Engineer: The target is a bacterial heme-binding protein: MNKSLPRASISLAMAKKMAQAAEDKAIKINVPVVISVVDCGANTLLIQRMDNAFVTSVDISLNKAWSACCLKQPTHEITDVVQPGQSLYGLQLTNQQRIVIFGGGFPIIENGQVIGAVGVSGGTVEQDMEIARSALDCFNAE

The starting minibinder is: SLEERILALQRSPDPDDRAFYRIYMRAKYGLPDEPPLGDPDPGAKERAEAARRALREYQKDPEAELRRRERRRRQ

Predicted starting complex, target first:
């Protein structure tokens, strides 16, 4: 029996590349956003606020990344299970209300393991997700 | 584009379309087939199986699979 579990974690260098890819997409679609990347423990690696992005998106983007990392799934997948009458109604009241239940957060997966996560906030949920996917595409292309 | 048509399925009123969207996106980004959080509703396992079959058909002929879904939705 191993006494410890190894955990791979995304590097800062890769997080910077992912954030730049997300920013490039945000510029292309003219949506100022905040982009957050966390490591495998959901610790902040970077927060990148584009000029004119909403200040409230700083906290929201970080919590999207945090939620995706901690729950090991994209944040848009949580929405349906937390509705009234659903099995996890009230989930968003736990964890000091950090859990974001709408889209824009994605875990970063390598070899079937969550090694970090990215969160984007500043546009519509669809725009945030489009921008976040550009970061994931960047990760997968490396 | 083909991917834009798939992304639109996320908000389809048809749960089979939403299941296809989910399976496609999870496969694309290396996520496991089943999310770790949440209890599936009745029929979710059947829809996931159908979505995996549809993804295999999509990989063979993307346009044919998307047109089949669009024809089914119109009826």
């Amino acid at each position: 029996m191993n006494k410890s579990l190894p955990r791979a974690s995304i590097s800062l260098a890769m997080a910077k590349k992912m954030a730049q890819a997300a920013e490039d997409k945000a510029i292309k679609i003219n949506v100022p956003v905040v982009i957050s990347v966390v490591d495998c423990g959901a610790n902040t690696l970077l927060i990148q606020r584009m000029d004119n992005a909403f200040v409230t998106s700083v906290d929201i983007s970080l919590n999207k990344a945090w939620s995706a990392c901690c729950l090991k799934q994209p944040t848009h997948e949580i929405t349906d299970v937390v509705q009234p009458g659903q099995s996890l109604y009230g989930l968003q009241l736990t964890n000091q209300q950090r859990i974001v239940i709408f889209g824009g957060g994605f875990p970063i997966i390598e070899n079937g393991q969550v090694i970090g996560a990215v969160g984007v906030s500043g546009g519509t949920v669809e725009q945030d997700m489009e921008i976040a996917r550009s970061a994931l595409d960047c990760f997968n292309a490396e | 584009s083909l991917e834009e048509r798939i992304l639109a399925l996320q908000r389809s009123p048809d749960p089979d379309d939403r299941a296809f969207y989910r399976i496609y996106m999870r496969a694309k980004y290396g996520l496991p087939d089943e999310p770790p959080l949440g209890d599936p509703d009745p029929g979710a396992k059947e829809r996931a199986e159908a979505a995996r079959r549809a993804l295999r058909e999509y990989q063979k002929d993307p346009e044919a699979e998307l047109r089949r879904r669009e024809r089914r939705r119109r009826q």

Analyst: All structures and binding effects here are predicted from modelled interfaces, not measured.

Engineer: The binder's Met25, in helix 2, rests against the target's Arg133. Is predicted binding up, down or flat after M25D?

Analyst: Down. Asp25 forms a salt bridge with Arg133, but the binder's Leu7 loses touch with that arginine. The bridge may not repay the cost of stripping water from a carboxylate.

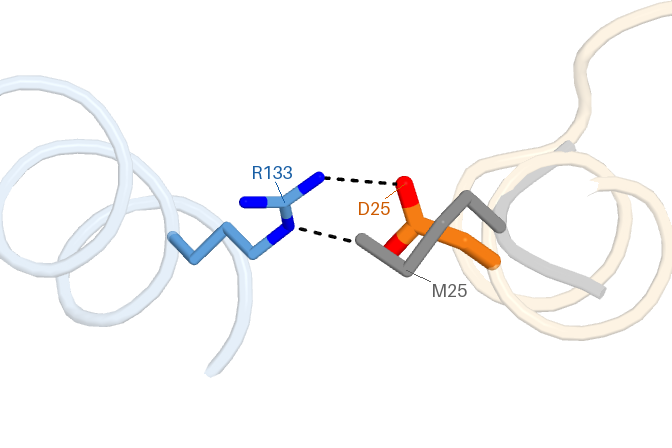
M25D beside the target's Arg133, with the old side chain gray, the new one orange and target residues blue. Throughout, dashed lines are the polar contacts of just the one model drawn; a bond that most other predictions lack is treated as absent in the text.

Engineer: Lys28, in helix 2, pairs with the target's Asp137, and loop residue Gly30 grazes its Ile109. Is K28V+G30K predicted to be better, worse or the same?

Analyst: Better, and it becomes the parent. The binder shifts, setting Val28 against the target's Arg133, Lys30 against Asn140 and Tyr29 against Phe106. This packing may outweigh the lost salt bridge, though neither mutation can be credited alone.

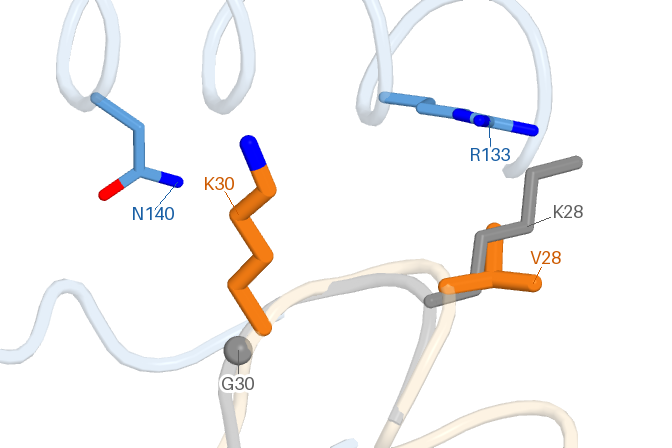
K28V+G30K near the target's Arg133 and Asn140, with the old binder overlaid on the new pose.

Engineer: Leu7, in helix 1, now only brushes the target's Glu126. Is L7Y a predicted gain in affinity?

Analyst: No, it reduces predicted affinity. Tyr7 lies against the target's Arg133, but the pose moves, and the binder's Arg18 and Arg22 lose salt bridges to Asp80 and Glu77. In this setting, those losses may outweigh the ring contact.

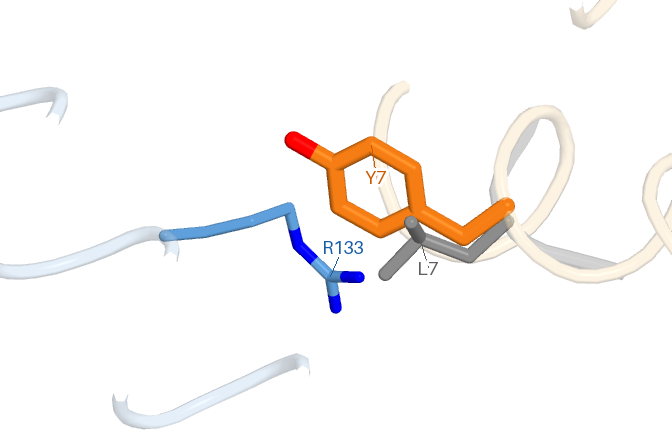
L7Y beside the target's Arg133, with the old binder overlaid on the new pose.

Engineer: Glu3, in helix 1, skims the target's Arg133, while loop residue Leu37 meets its Gln73 and Val81. Does E3L+L37V gain or lose predicted affinity?

Analyst: It loses heavily, with no reliable binding arrangement. Valine may be too short to fill leucine's place, but E3L could also contribute.

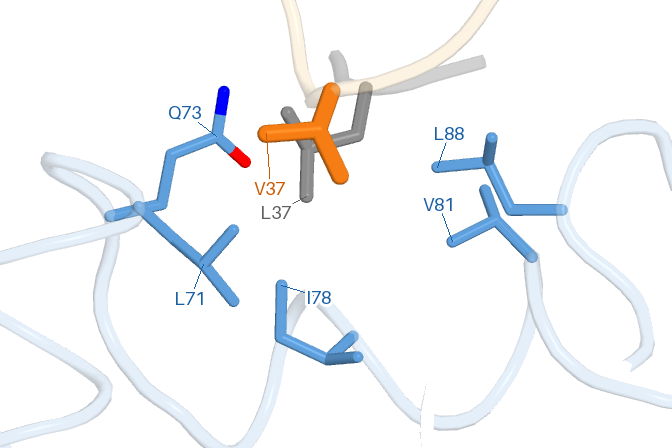
L37V among the target's Gln73, Ile78, Val81 and Leu88.

Engineer: Take L7Y+K30G+P32Y. Leu7 brushes the target's Glu126, while in the loop Lys30 touches its Asn140 and Pro32 its Ile109. Would modelled binding be better or worse?

Analyst: Better, making this the parent. In a shifted pose, Tyr32 lies against the target's Pro74 and Glu77 and hydrogen-bonds to His76 and Glu77. Tyr7 meets Arg133, Gly30 grazes Ile109, and the binder's Arg11 regains a salt bridge to Glu126. Since L7Y alone hurt, the loop changes probably matter, perhaps through Tyr32's combination of ring and hydroxyl.

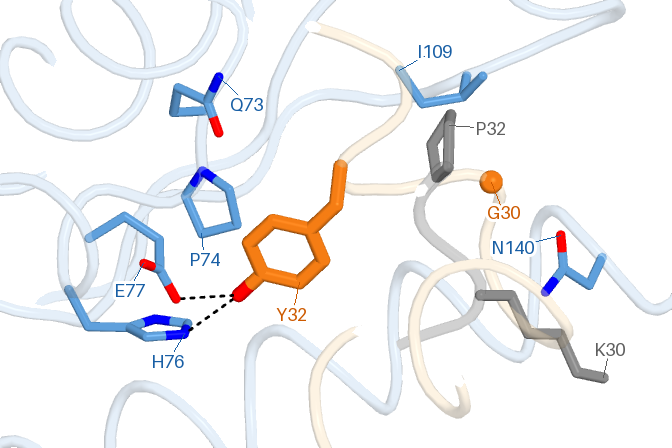
P32Y and K30G near the target's Pro74, His76, Glu77, Ile109 and Asn140.

Engineer: Gln10, in helix 1, touches the target's His76. In the loop, Glu34 touches its Lys72 and Asp39 its Ser87. Is it correct that Q10D+E34H+D39E outperforms the parent in the predictions?

Analyst: Incorrect; it falls far short. His34 and Glu39 keep those neighbours, though the backbone hydrogen bond to Ser87 goes. Asp10 hydrogen-bonds to His76 but sits near the target's Glu77, and the binder's Tyr21 loses its bond to His76. Charge repulsion is one plausible cause.

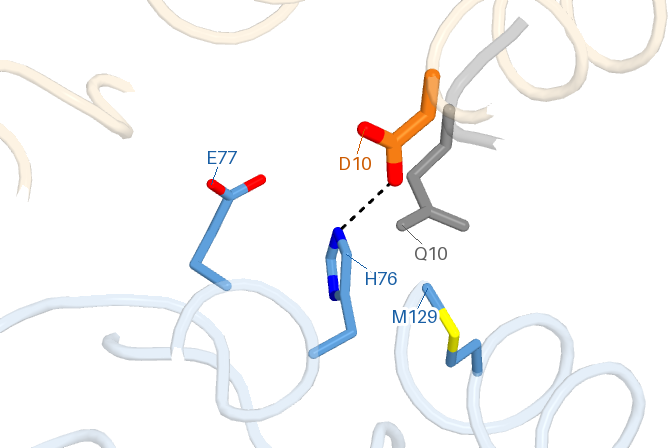
Q10D near the target's His76, Glu77 and Met129.

Engineer: Gln10 touches the target's His76, and Leu37 nestles against its Gln73, Ile78 and Val81. After Q10R+L37A, is predicted binding up, down or flat?

Analyst: Sharply down, with no dependable pose. Alanine would leave that largely hydrophobic patch uncovered, although Arg10 may share the blame.

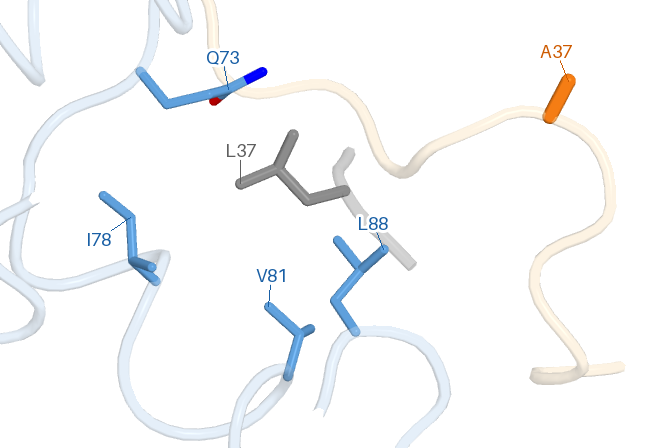
L37A near the target's Gln73, Ile78, Val81 and Leu88, with the variant overlaid on the parent's pose.

Engineer: Arg11, in helix 1, pairs with the target's Glu126, and Tyr32 engages its Pro74, His76 and Glu77. Is R11Y+Y32H better, worse or the same?

Analyst: Much worse, by prediction. Tyr11 hydrogen-bonds to Glu126 but offers no positive charge, and His32 touches the target's Lys72 instead of tyrosine's partners. Either loss could be responsible.

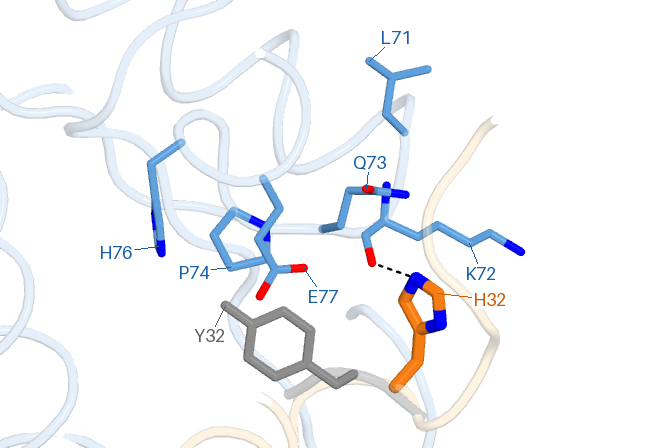
Y32H near the target's Lys72, Pro74, His76 and Glu77.

Engineer: What about Q10Y alone, where glutamine touches the target's His76? Is that an affinity gain?

Analyst: Yes, predicted affinity improves, and this becomes the parent. Tyr10 keeps His76, adds the target's Met129 and hydrogen-bonds to Glu126. A neutral ring with a polar tip seems to suit this mixed surface.

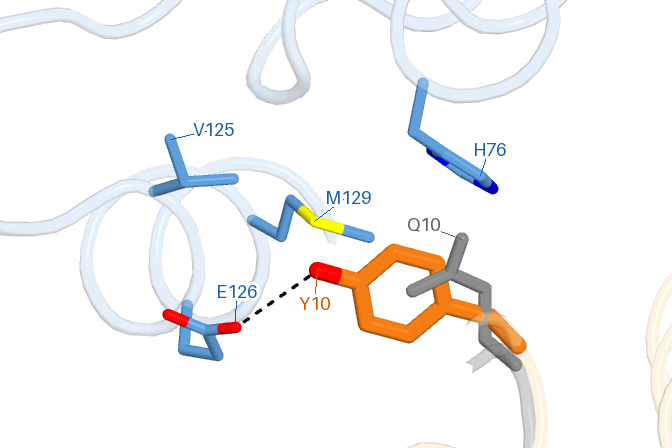
Q10Y among the target's His76, Val125, Glu126 and Met129.

Engineer: Ala54, in helix 3, has no lasting contact with the target. Does A54S gain or lose affinity?

Analyst: Neither; predicted affinity is about unchanged, and the parent stays. Ser54 makes no steady contact either, which probably explains it.

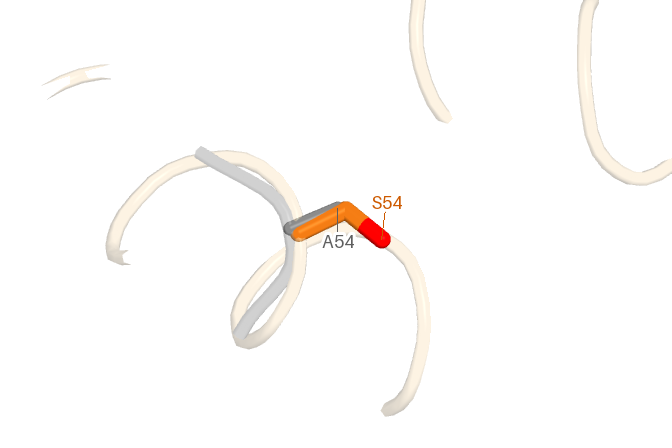
A54S, with no target residue close enough to draw.

Engineer: Met25 now grazes the target's Phe106 and Arg133, and loop residue Gly38 skims its Val81, Ser87 and Leu88. Would M25D+G38L bind better or worse?

Analyst: Far worse in the prediction, which finds no trustworthy pose. M25D was unfavorable earlier, and leucine may crowd the loop or disfavor a bend that glycine allows.

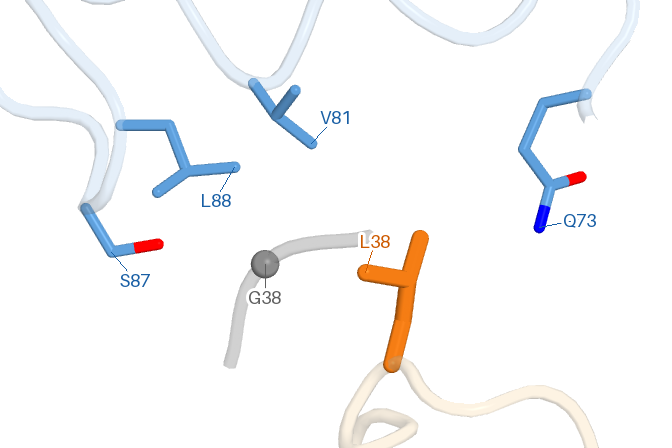
G38L near the target's Val81, Ser87 and Leu88, with the variant overlaid on the parent's pose.

Engineer: Glu34 lies against the target's Lys72. Is it correct that E34A outperforms the parent?

Analyst: Incorrect; it is predicted to underperform badly. Ala34 still touches Lys72, but the binder's Leu31 loses the target's Phe106, and Tyr32 loses Pro74 and its bond to His76. Glutamate may help position the loop.

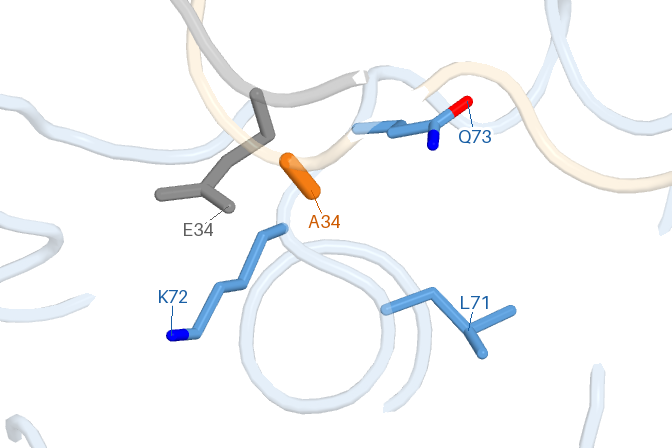
E34A beside the target's Leu71, Lys72 and Gln73.

Engineer: Loop residue Leu31 contacts the target's Pro74, Phe106 and Pro107, with Glu34 on its Lys72. After L31A+E34A, is binding up, down or flat?

Analyst: Predicted to be flat, so the parent stays. Ala31 just reaches the target's Ile109 and Gly112, Ala34 has no steady partner, and Tyr32 again loses Pro74 and His76. The binder's Arg26 gains a salt bridge to Glu77, but the contacts don't explain why L31A offsets E34A.

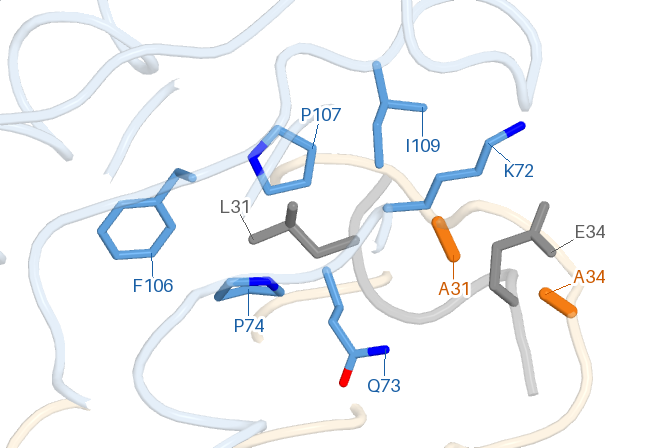
L31A+E34A near the target's Lys72, Pro74, Phe106, Pro107 and Ile109.

Engineer: With E34Y replacing the glutamate against the target's Lys72, is predicted binding better, worse or the same?

Analyst: About the same, and it is not kept. Tyr34 touches the target's Lys72 and Val114 and hydrogen-bonds to the backbone of Gly112 and Val114. These contacts may merely compensate for the lost charge.

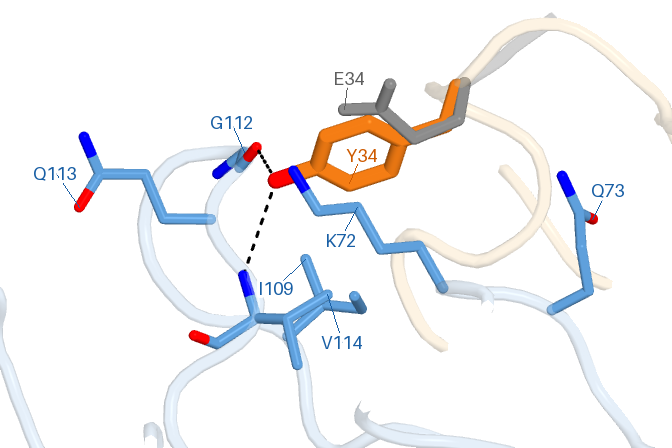
E34Y near the target's Lys72, Gly112 and Val114.

Engineer: E34A+A54S changes the residue on the target's Lys72 and one without steady contact. Is it an affinity gain?

Analyst: No, predicted affinity drops steeply. Ala34 hardly reaches Lys72, Ser54 stays uninvolved, and Leu31 and Tyr32 lose the same contacts as with E34A alone, the likely culprit. The Arg26 bridge to the target's Glu77 appears here too, so it is no sufficient remedy.

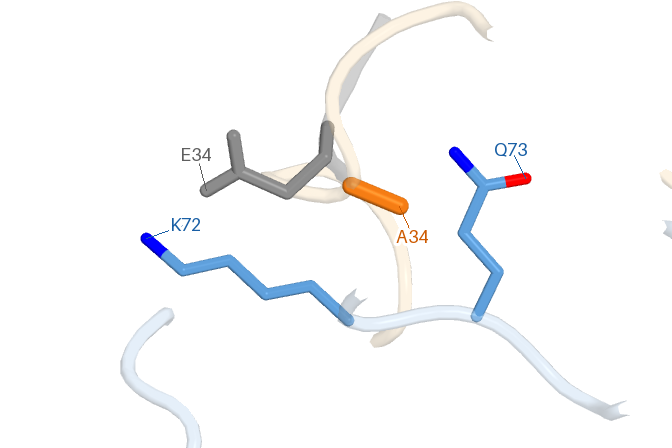
E34A beside the target's Lys72 and Gln73.

Engineer: Arg22, in helix 2, pairs with the target's Glu77. Leu31 covers its Pro74, Phe106 and Pro107, and Leu37 its Gln73, Ile78 and Val81. Does R22H+L31M+L37Y gain or lose affinity?

Analyst: It suffers a large predicted loss, and no convincing pose emerges. Histidine probably gives up the salt bridge and tyrosine may be too bulky, but the effects cannot be separated.

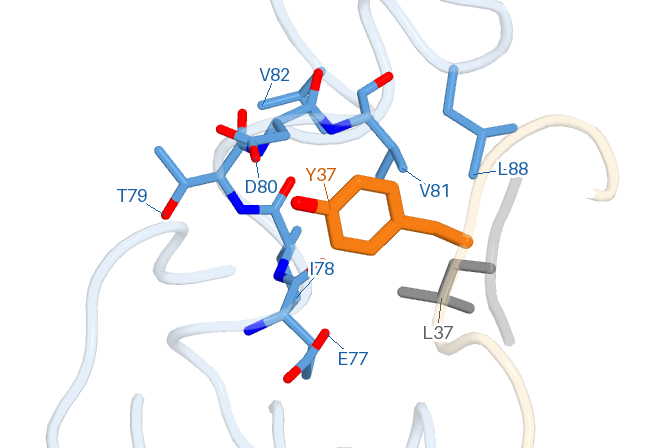
L37Y near the target's Glu77, Ile78, Val81 and Leu88, with the variant overlaid on the parent's pose.

Engineer: Which design is best overall?

Analyst: The one carrying L7Y+Q10Y+K28V+P32Y, with a confidently modelled interface and far better predicted binding than the start: SLEERIYALYRSPDPDDRAFYRIYMRAVYGLYDEPPLGDPDPGAKERAEAARRALREYQKDPEAELRRRERRRRQ

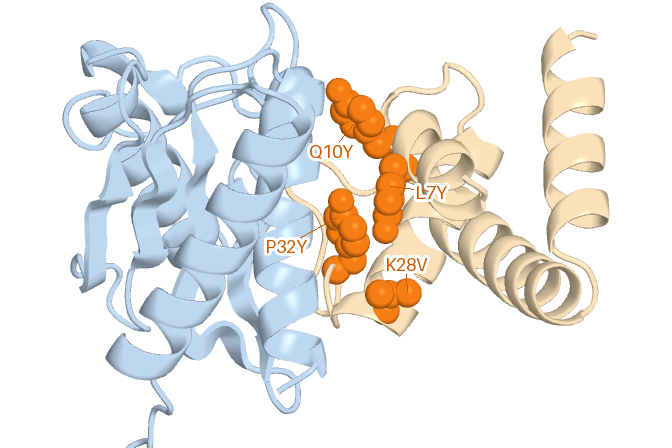
The final complex, with the target pale blue, the binder pale orange and side chains that differ from the start as orange spheres.

Engineer: What does this target want from a binder?

Analyst: The predictions favor tyrosines that both pack and hydrogen-bond: binder position 10 against the target's His76, Met129 and Glu126, and position 32 against Pro74, His76 and Glu77. Only Tyr10's benefit is isolated. Tyr7, on the target's Arg133, and Val28, whose backbone bonds to Asn140, appear only in combined gains.

They also favor keeping the binder's Arg11 and Arg22 opposite the target's Glu126 and Glu77, and Leu37 against Ile78 and Val81. Every design replacing Leu37 fares far worse, though each carries other mutations. Position 34, by the target's Lys72, accepts glutamate or tyrosine.

The predictions discourage alanine at 34 while Leu31 remains, aspartate at 25 and, less certainly, charge at 10 or bulk at 38. A new contact is not enough if the binder gives up others to make it.